Side-chain swaps in a minibinder against a HEAT-repeat lyase

The target is a HEAT-repeat domain protein from Burkholderiales, annotated as a lyase; the sequence used here may be just one domain of it.

Target sequence: MQEADNSKIRDLLWLNLQESEDDVRGEALMGLAFRKDKRIIPVLLELLDDDCRIFELNAAESIASPLLLERLNTIEKSVAGDDSIDSYWYRCLVDAIAKCSHTHIQEQPSLLGT

The starting binder has 69 residues, with a long loop between its first and second helices.

Starting binder: MSKEEKIEKELILLENALKALAKAKKEARSKGIYDEDGNPVPPSKYGRPYASEELIKAVKALRKLLKKI

Predicted structure:
Amino acid sequence: MQEADNSKIRDLLWLNLQESEDDVRGEALMGLAFRKDKRIIPVLLELLDDDCRIFELNAAESIASPLLLERLNTIEKSVAGDDSIDSYWYRCLVDAIAKCSHTHIQEQPSLLGT
Amino acid sequence: MSKEEKIEKELILLENALKALAKAKKEARSKGIYDEDGNPVPPSKYGRPYASEELIKAVKALRKLLKKI
Repeated sequence: MQEADNSKIRDLLWLNLQESEDDVRGEALMGLAFRKDKRIIPVLLELLDDDCRIFELNAAESIASPLLLERLNTIEKSVAGDDSIDSYWYRCLVDAIAKCSHTHIQEQPSLLGT
Repeated sequence: MSKEEKIEKELILLENALKALAKAKKEARSKGIYDEDGNPVPPSKYGRPYASEELIKAVKALRKLLKKI
């Protein structure tokens, strides 16, 4: 756990999710995801789609919550085989799915231990 | 320095870094150097395809600060 995990820092970042400048919102989102602030999960569920920014995909990867898996898998299915999708964007999506899937397995160890 | 004083200084630094990013992005956008998504728009007719140096500095400073605090 990082020494920088402080609720006042997270609350300032949270306020900046409402900033008019998109880069400020994106960096605040990334800062919250890095700190595992679960309040961003509903925000990510609203923002994640097949046209979302790299910010959202990287934040999903960083917070690594299995609660995002259904949405991420739906997006992946919708873009699978589409040659017009940017390859870097697609890699970020796959990485987010991988991280959220790994956390899912860790949070349900009884399913693995039987 | 107490933990409370350290946190208060970190909050000031973060607020200033976020404000600096917002200011730098607004100025770069008004100059037409970046698009609405924040990506550099290299001017095809320019010898200088970017860049608000201030925006780049603000992003780097903010990211470095966020990893530290």

The site is mostly helical. It offers the target's nonpolar I9, L12, L13, V24, M30, F34 and F55, an acidic stretch made of E21, D22, D23 and E27, and the basic K8 and R35. All structures and binding effects below are model predictions, and experiments might show something different. Each mutant is built from the running best, initially the starting binder, and compared with it.

Mutant 1. K26R/R29I/I69S has a predicted effect on binding that is strongly unfavorable. In the first helix, binder K26 only grazes target E21, while R29 forms a salt bridge with it that isoleucine cannot make. The binder's terminal I69 rests against target I9, and serine offers much less nonpolar surface. Either loss could matter, but the mutant has no reliable placement on the target, and the swaps cannot be judged separately.

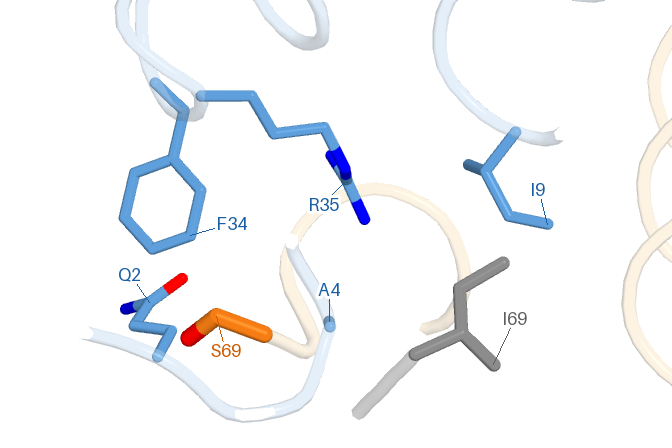
I69S overlaid on the earlier pose near target A4, I9 and R35, with the old side chain gray, the new one orange and target residues blue. The close-ups each come from a single predicted structure, whose polar contacts are dashed; only those that persist from model to model count as bonds in the text.

Mutant 2. E15G/R63N/I69M presumably makes the binder far inferior to the running best at binding the target. No dependable pose emerges. Binder R63, in the second helix, pairs with target E27, and the short, neutral asparagine cannot supply that salt bridge. Binder E15 hardly meets target L12, but glycine tends to destabilize a helix. Methionine keeps position 69 nonpolar, and its own effect is unknown.

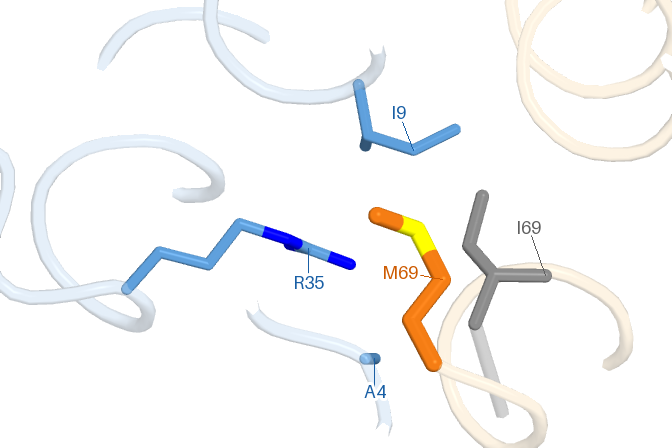
I69M overlaid on the earlier pose, near target A4, I9 and R35.

Mutant 3. E36D is expected to leave the stability of the complex about unchanged. Position 36 lies in the binder's long loop and makes no lasting contact with the target as either residue. The swap shortens the side chain while keeping its negative charge. A tie does not replace the running best, so E36 stays.

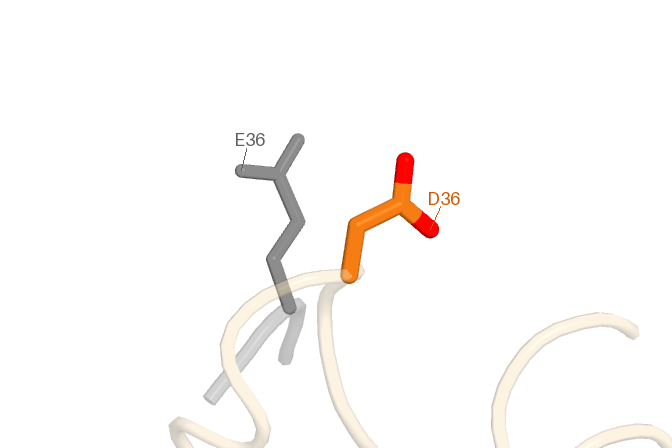
E36D, with no target residue close enough to be drawn.

Mutant 4. L18M/R29K/D37N gives roughly the same predicted affinity. In the first helix, methionine keeps the contact of binder L18 with target N16 and also reaches target A28. Lysine preserves the salt bridge from position 29 to target E21, against which binder K26 now packs. In the loop, the new N37 brushes target D22. These additions bring no net benefit, and the swaps are not kept.

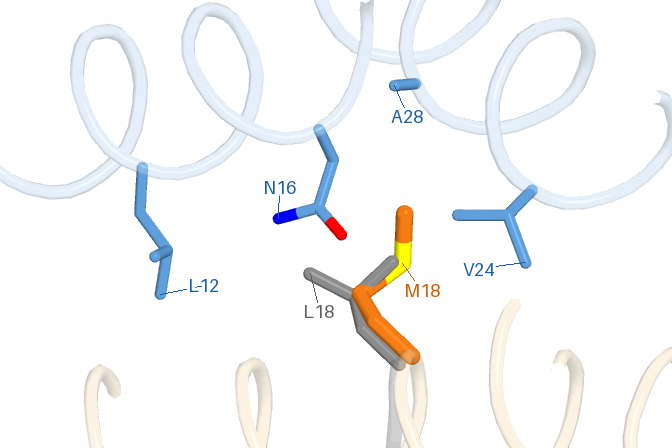
L18M among target L12, N16, V24 and A28.

Mutant 5. E36Q leaves the binder's modelled hold on the target much looser. The mutant cannot be placed with confidence, although binder E36 has no steady partner on the target, so the contacts do not explain the result. Aspartate is tolerated here and the neutral amide is not, which suggests a role for the charge, perhaps in shaping the binder's loop.

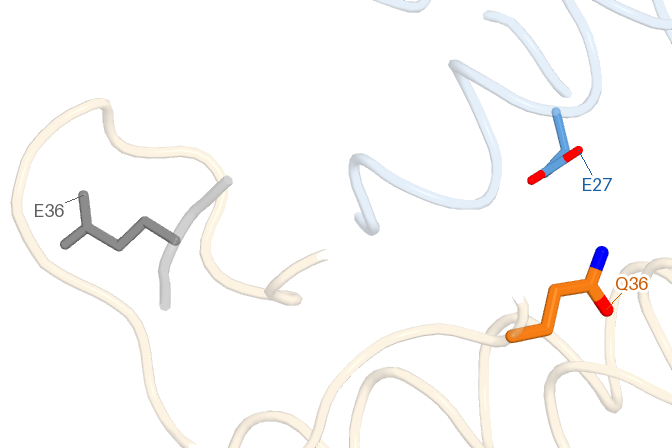
E36Q overlaid on the earlier pose, with target E27.

Mutant 6. If the binder takes on L14M, its engagement with the target will likely be severely impaired. Binder L14, in the first helix, fits against target I9, L12 and L13. Methionine keeps I9 and L12 but loses L13; the binder also shifts, and its I7 leaves target K8. Both side chains are nonpolar, so this patch probably favors the branched shape of leucine over a flexible, unbranched chain.

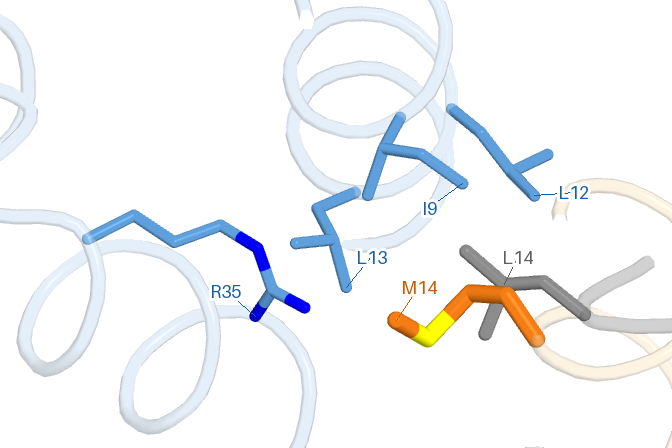
L14M beside target I9, L12, L13 and R35.

Mutant 7. I69A has an unfavorable predicted effect on binding. Alanine at the binder's tail still touches target I9, but the hydrogen bond between its backbone and that of target A4 gives way to one with target R35. Binder L14 loses target I9, while binder L18 picks up target L12. The larger isoleucine may hold the tail in a way that supports the neighboring packing.

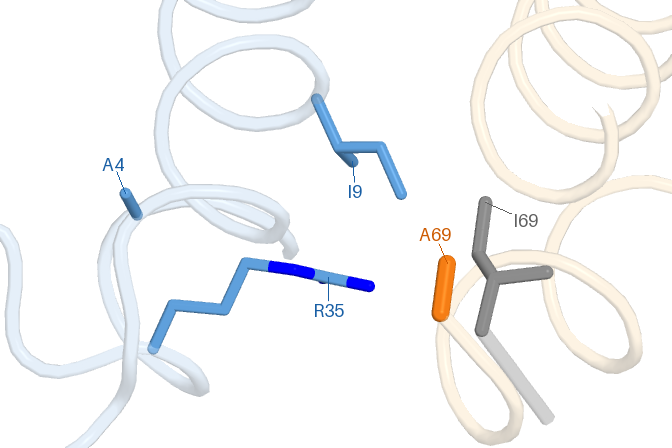
I69A near target A4, I9 and R35.

Mutant 8. L11I presumably leaves the binder far inferior to the running best in binding the target. Binder L11, in the first helix, nestles against target K8, I9 and L12, whereas the isoleucine version finds no convincing pose. The two residues are isomers, but isoleucine branches next to the backbone. That may spoil the fit, and it also suits a helix somewhat less well.

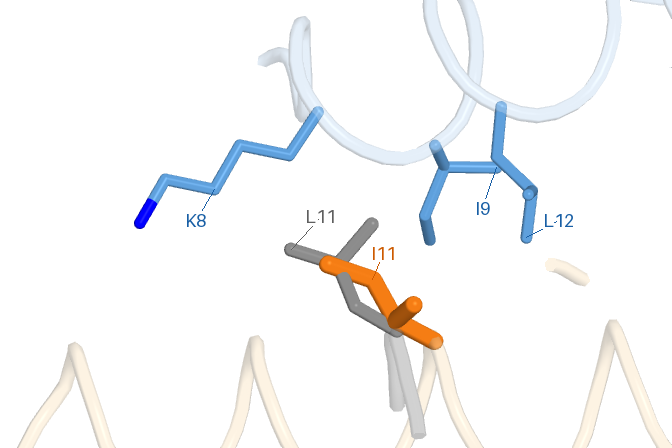
L11I with target K8, I9 and L12.

Mutant 9. R63K is predicted to destabilize the complex greatly. Binder R63 both lies against target E27 and forms a salt bridge with it; with lysine, the binder's position becomes uncertain. Since the positive charge is retained, the likely difference is arginine's longer reach and its flat guanidinium group, which can engage both oxygens of a carboxylate.

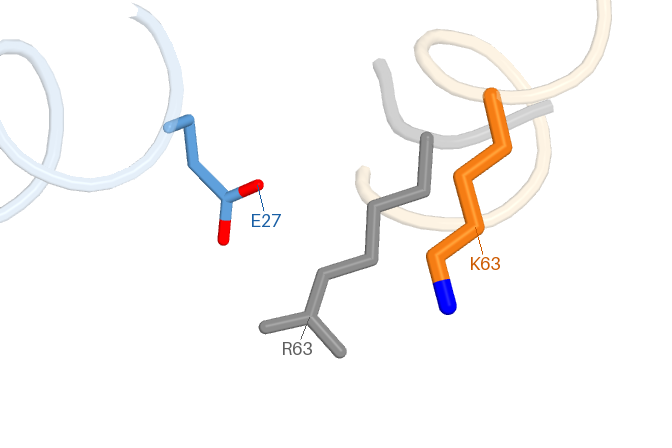
R63K and target E27.

Mutant 10. E36Y brings a large loss of predicted affinity. Tyrosine, like the glutamate it replaces, makes no steady contact from the binder's loop. Yet the pose moves, and binder K25 loses its salt bridge to target D22. The effect appears indirect, and it fits the idea that position 36 needs an acidic side chain.

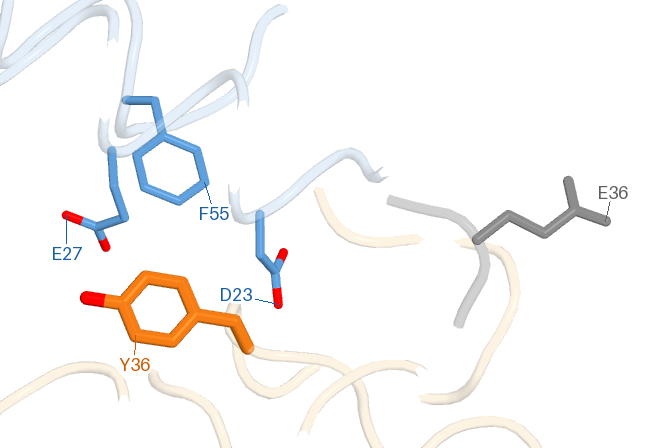
E36Y, with the old binder overlaid on the new pose, near target D23, E27 and F55.

Mutant 11. L21A/E36G/D37E leaves the computed hold on the target far looser. Binder L21, in the first helix, covers target D23, V24 and E27, while alanine scarcely reaches V24. Loop positions 36 and 37 remain out of contact. Binder K45 gains target D50 and D51, and binder L18 gains target L12, but binder I7 and L11 lose target K8 and L12, respectively. The lost leucine bulk is a plausible cause, as is removing the acid at 36.

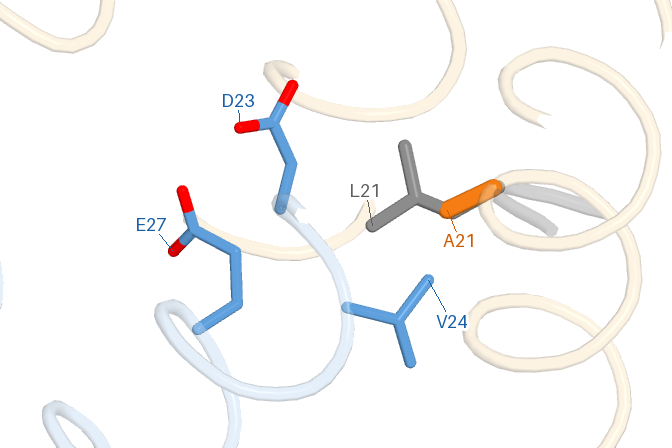
L21A facing target D23, V24 and E27.

Mutant 12. With E10L/L11S/G38S, the binder's engagement with the target will likely be badly impaired. No trustworthy arrangement of the pair is found. Small, polar serine is a poor substitute for binder L11 against target I9 and L12, and L11I has already shown this position to be sensitive. However, the binder also loses the charge of E10, at the edge of target I9, and the flexibility of G38 in its loop, so the blame cannot be assigned.

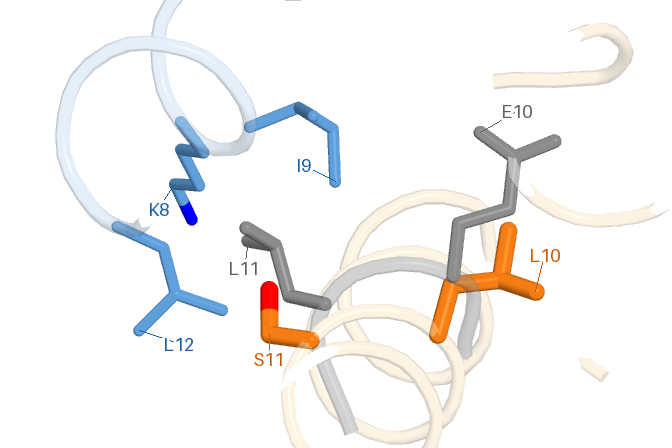
L11S and E10L near target K8, I9 and L12.

Mutant 13. E15V/K25R/L66Q has a strongly unfavorable predicted effect on binding, and its pose is unresolved. Binder K25, in the first helix, bridges to target D22 and D23; arginine keeps the charge but alters the geometry. In the second helix, polar glutamine replaces binder L66, which leans on the nonpolar target L13. Valine at the peripheral position 15 is a weak helix former. Any of these could contribute.

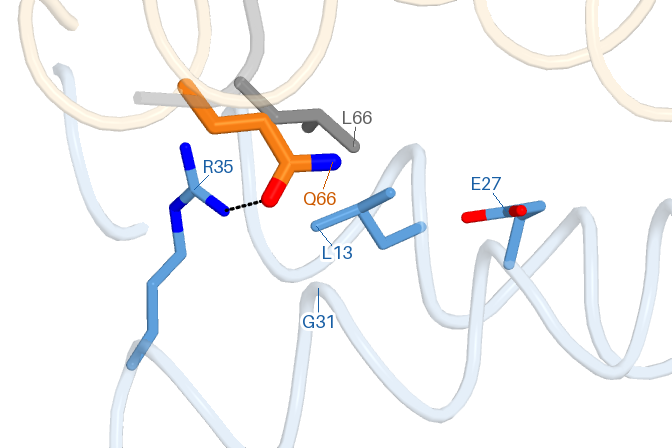
L66Q among target L13, E27, G31 and R35.

Mutant 14. E10D presumably makes the binder superior to the running best at binding the target. Position 10, in the binder's first helix, only skims target I9 before and after the swap, which shortens the side chain and keeps its charge. The gain belongs to this swap alone, although the contacts do not explain it. E10D is carried forward in the new running best.

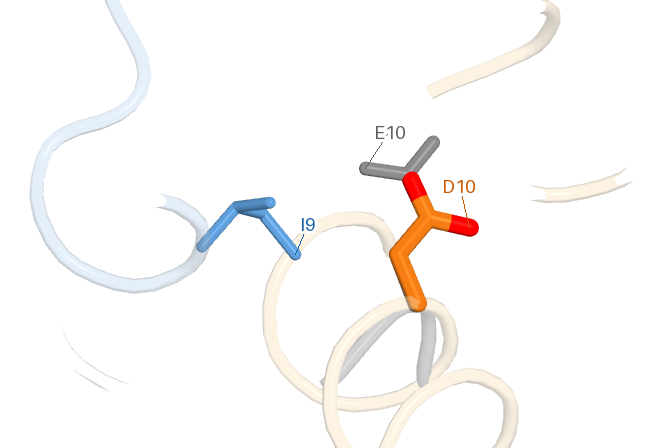
E10D next to target I9.

Mutant 15. I7L/P49I/V59H is expected to leave the complex about as stable as before. Leucine at binder position 7 keeps target K8 and trades target N6 for I9, while loop position 49 stays out of contact. In the second helix, binder V59 barely meets target E27, whereas histidine hydrogen-bonds to target D23 and E27 and packs against them and F55. The richer contacts yield no overall gain in this combination, and it is set aside.

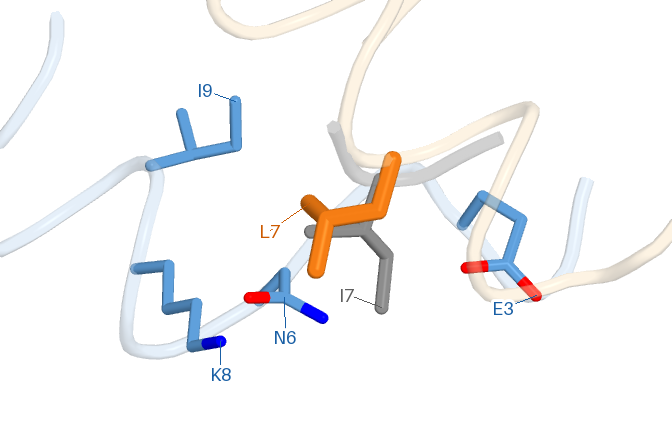
I7L near target E3, N6, K8 and I9.

Mutant 16. K3F/E15Y/L66E brings a steep drop in predicted affinity, with no well-defined pose. The aromatic rings replace binder K3, which has no steady target contact, and the marginal E15. Glutamate at binder position 66 puts a charge where leucine meets target L13, not far from the acidic target E27. That echoes the mutant containing L66Q, though both also alter E15 and neither isolates position 66.

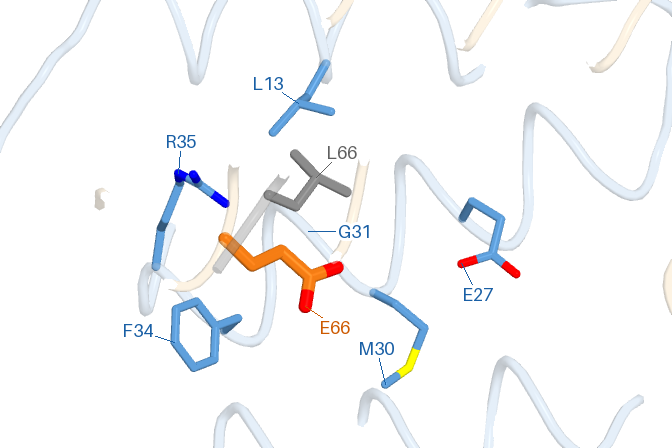
L66E overlaid on the earlier pose, near target L13, E27, G31, F34 and R35.

Mutant 17. R29K/S44K/V59H leaves the modelled hold on the target tighter. Binder K29 maintains the salt bridge to target E21, and loop position 44 has no stable contact as serine or lysine. Binder H59 again hydrogen-bonds to target D23 and E27 and lies against F55, a good match for a polar ring. Binder L18, K26 and R63 add packing against target L12, E21 and M30, respectively. R29K and V59H have each appeared in a tied mutant, and S44K is untested alone, so the credit goes to the set, which joins E10D in the running best.

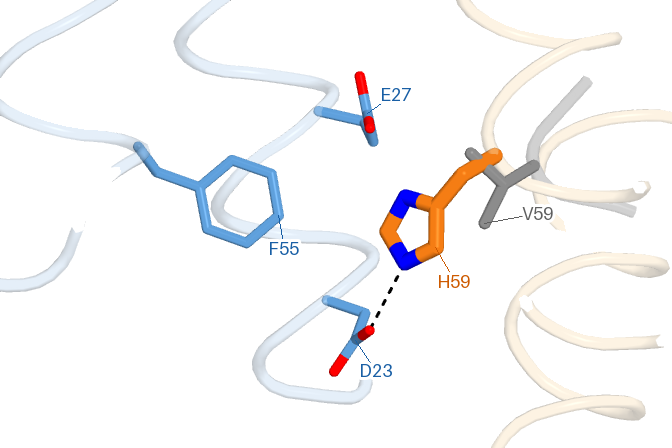
V59H with target D23, E27 and F55.

Mutant 18. If the binder takes on L18W/Y46I/H59R, its engagement with the target will likely be much impaired. No credible pose remains. Tryptophan may be too bulky where binder L18 meets target L12 and N16, and arginine lacks the compact ring that H59 places by target D23, E27 and F55. Binder Y46, in the loop, hydrogen-bonds to the backbone of target D50 and rests on I85, D86 and W89; isoleucine has neither its ring nor its hydroxyl. These effects cannot be separated.

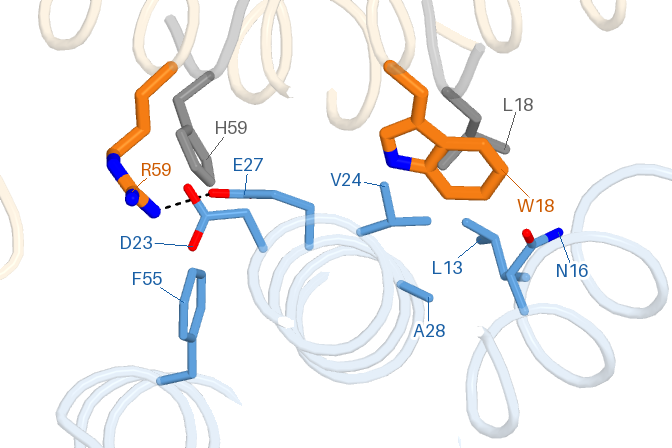
L18W and H59R near target N16, D23, V24, E27 and F55.

Mutant 19. I7M/Y46E/L66Y has a roughly neutral predicted effect on binding. Binder position 7 moves from target D5 and K8 to N6, and glutamate at 46 gives up the tyrosine's contacts. At binder position 66, tyrosine keeps leucine's packing on target L13, G31 and F34, and replaces a backbone hydrogen bond to target R35 with a bond to the backbone of target E27. Binder I69 picks up target R35, while binder K67 loses target F34. Either Y46 is dispensable or the other swaps compensate, and the running best stands.

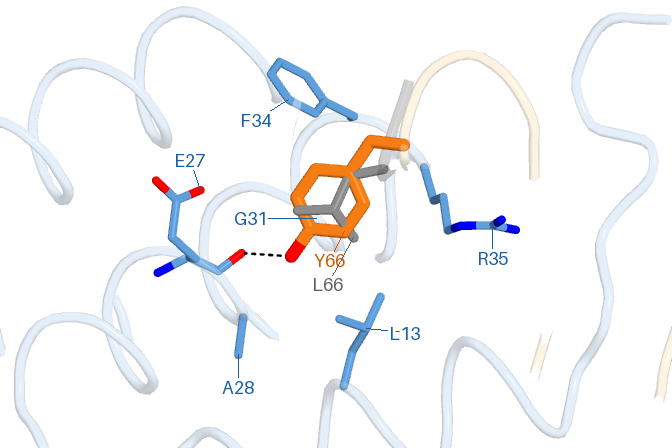
L66Y among target L13, E27, G31, F34 and R35.

The best design overall is mutant 17, which carries E10D/R29K/S44K/V59H. It is predicted to bind better than the starting binder, and its interface is modelled with confidence.

Final binder: MSKEEKIEKDLILLENALKALAKAKKEAKSKGIYDEDGNPVPPKKYGRPYASEELIKAHKALRKLLKKI

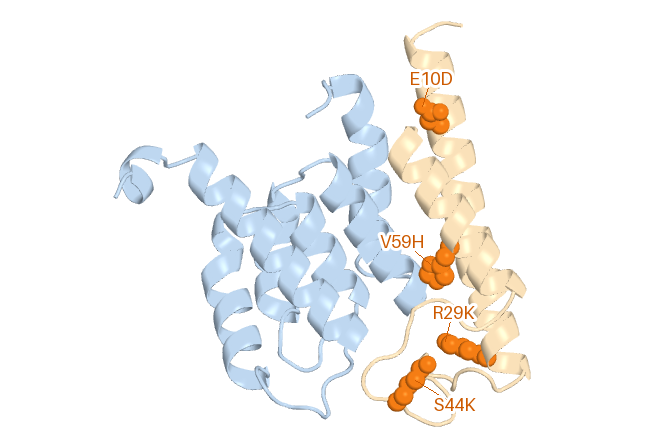
The whole final complex, with the target pale blue, the binder pale orange and the side chains that differ from the start shown as orange spheres.

Against the target's nonpolar I9, L12 and L13, the predictions favor leucine at binder positions 11 and 14, where even L11I and L14M are costly, and isoleucine over alanine at 69. Binder L18, L21 and L66 extend the packing. Mutants containing M18 or Y66 hold level, while those with W18, A21, Q66 or E66 fare badly, although each of these swaps comes with others.

Against the target's acidic stretch, the predictions favor basic and hydrogen-bonding side chains on the binder: K25 for target D22 and D23, lysine or arginine at 29 for target E21, and specifically arginine at 63 for target E27. Histidine at 59, reaching target D23, E27 and F55, belongs to the best combination, as does K44, though neither is shown to help alone.

Away from the main contacts, the predictions favor aspartate at binder position 10 and an acidic residue at 36. They argue against reshaping the key leucines, replacing R63 or removing the charge at 36, however conservative the swap or remote the position may look.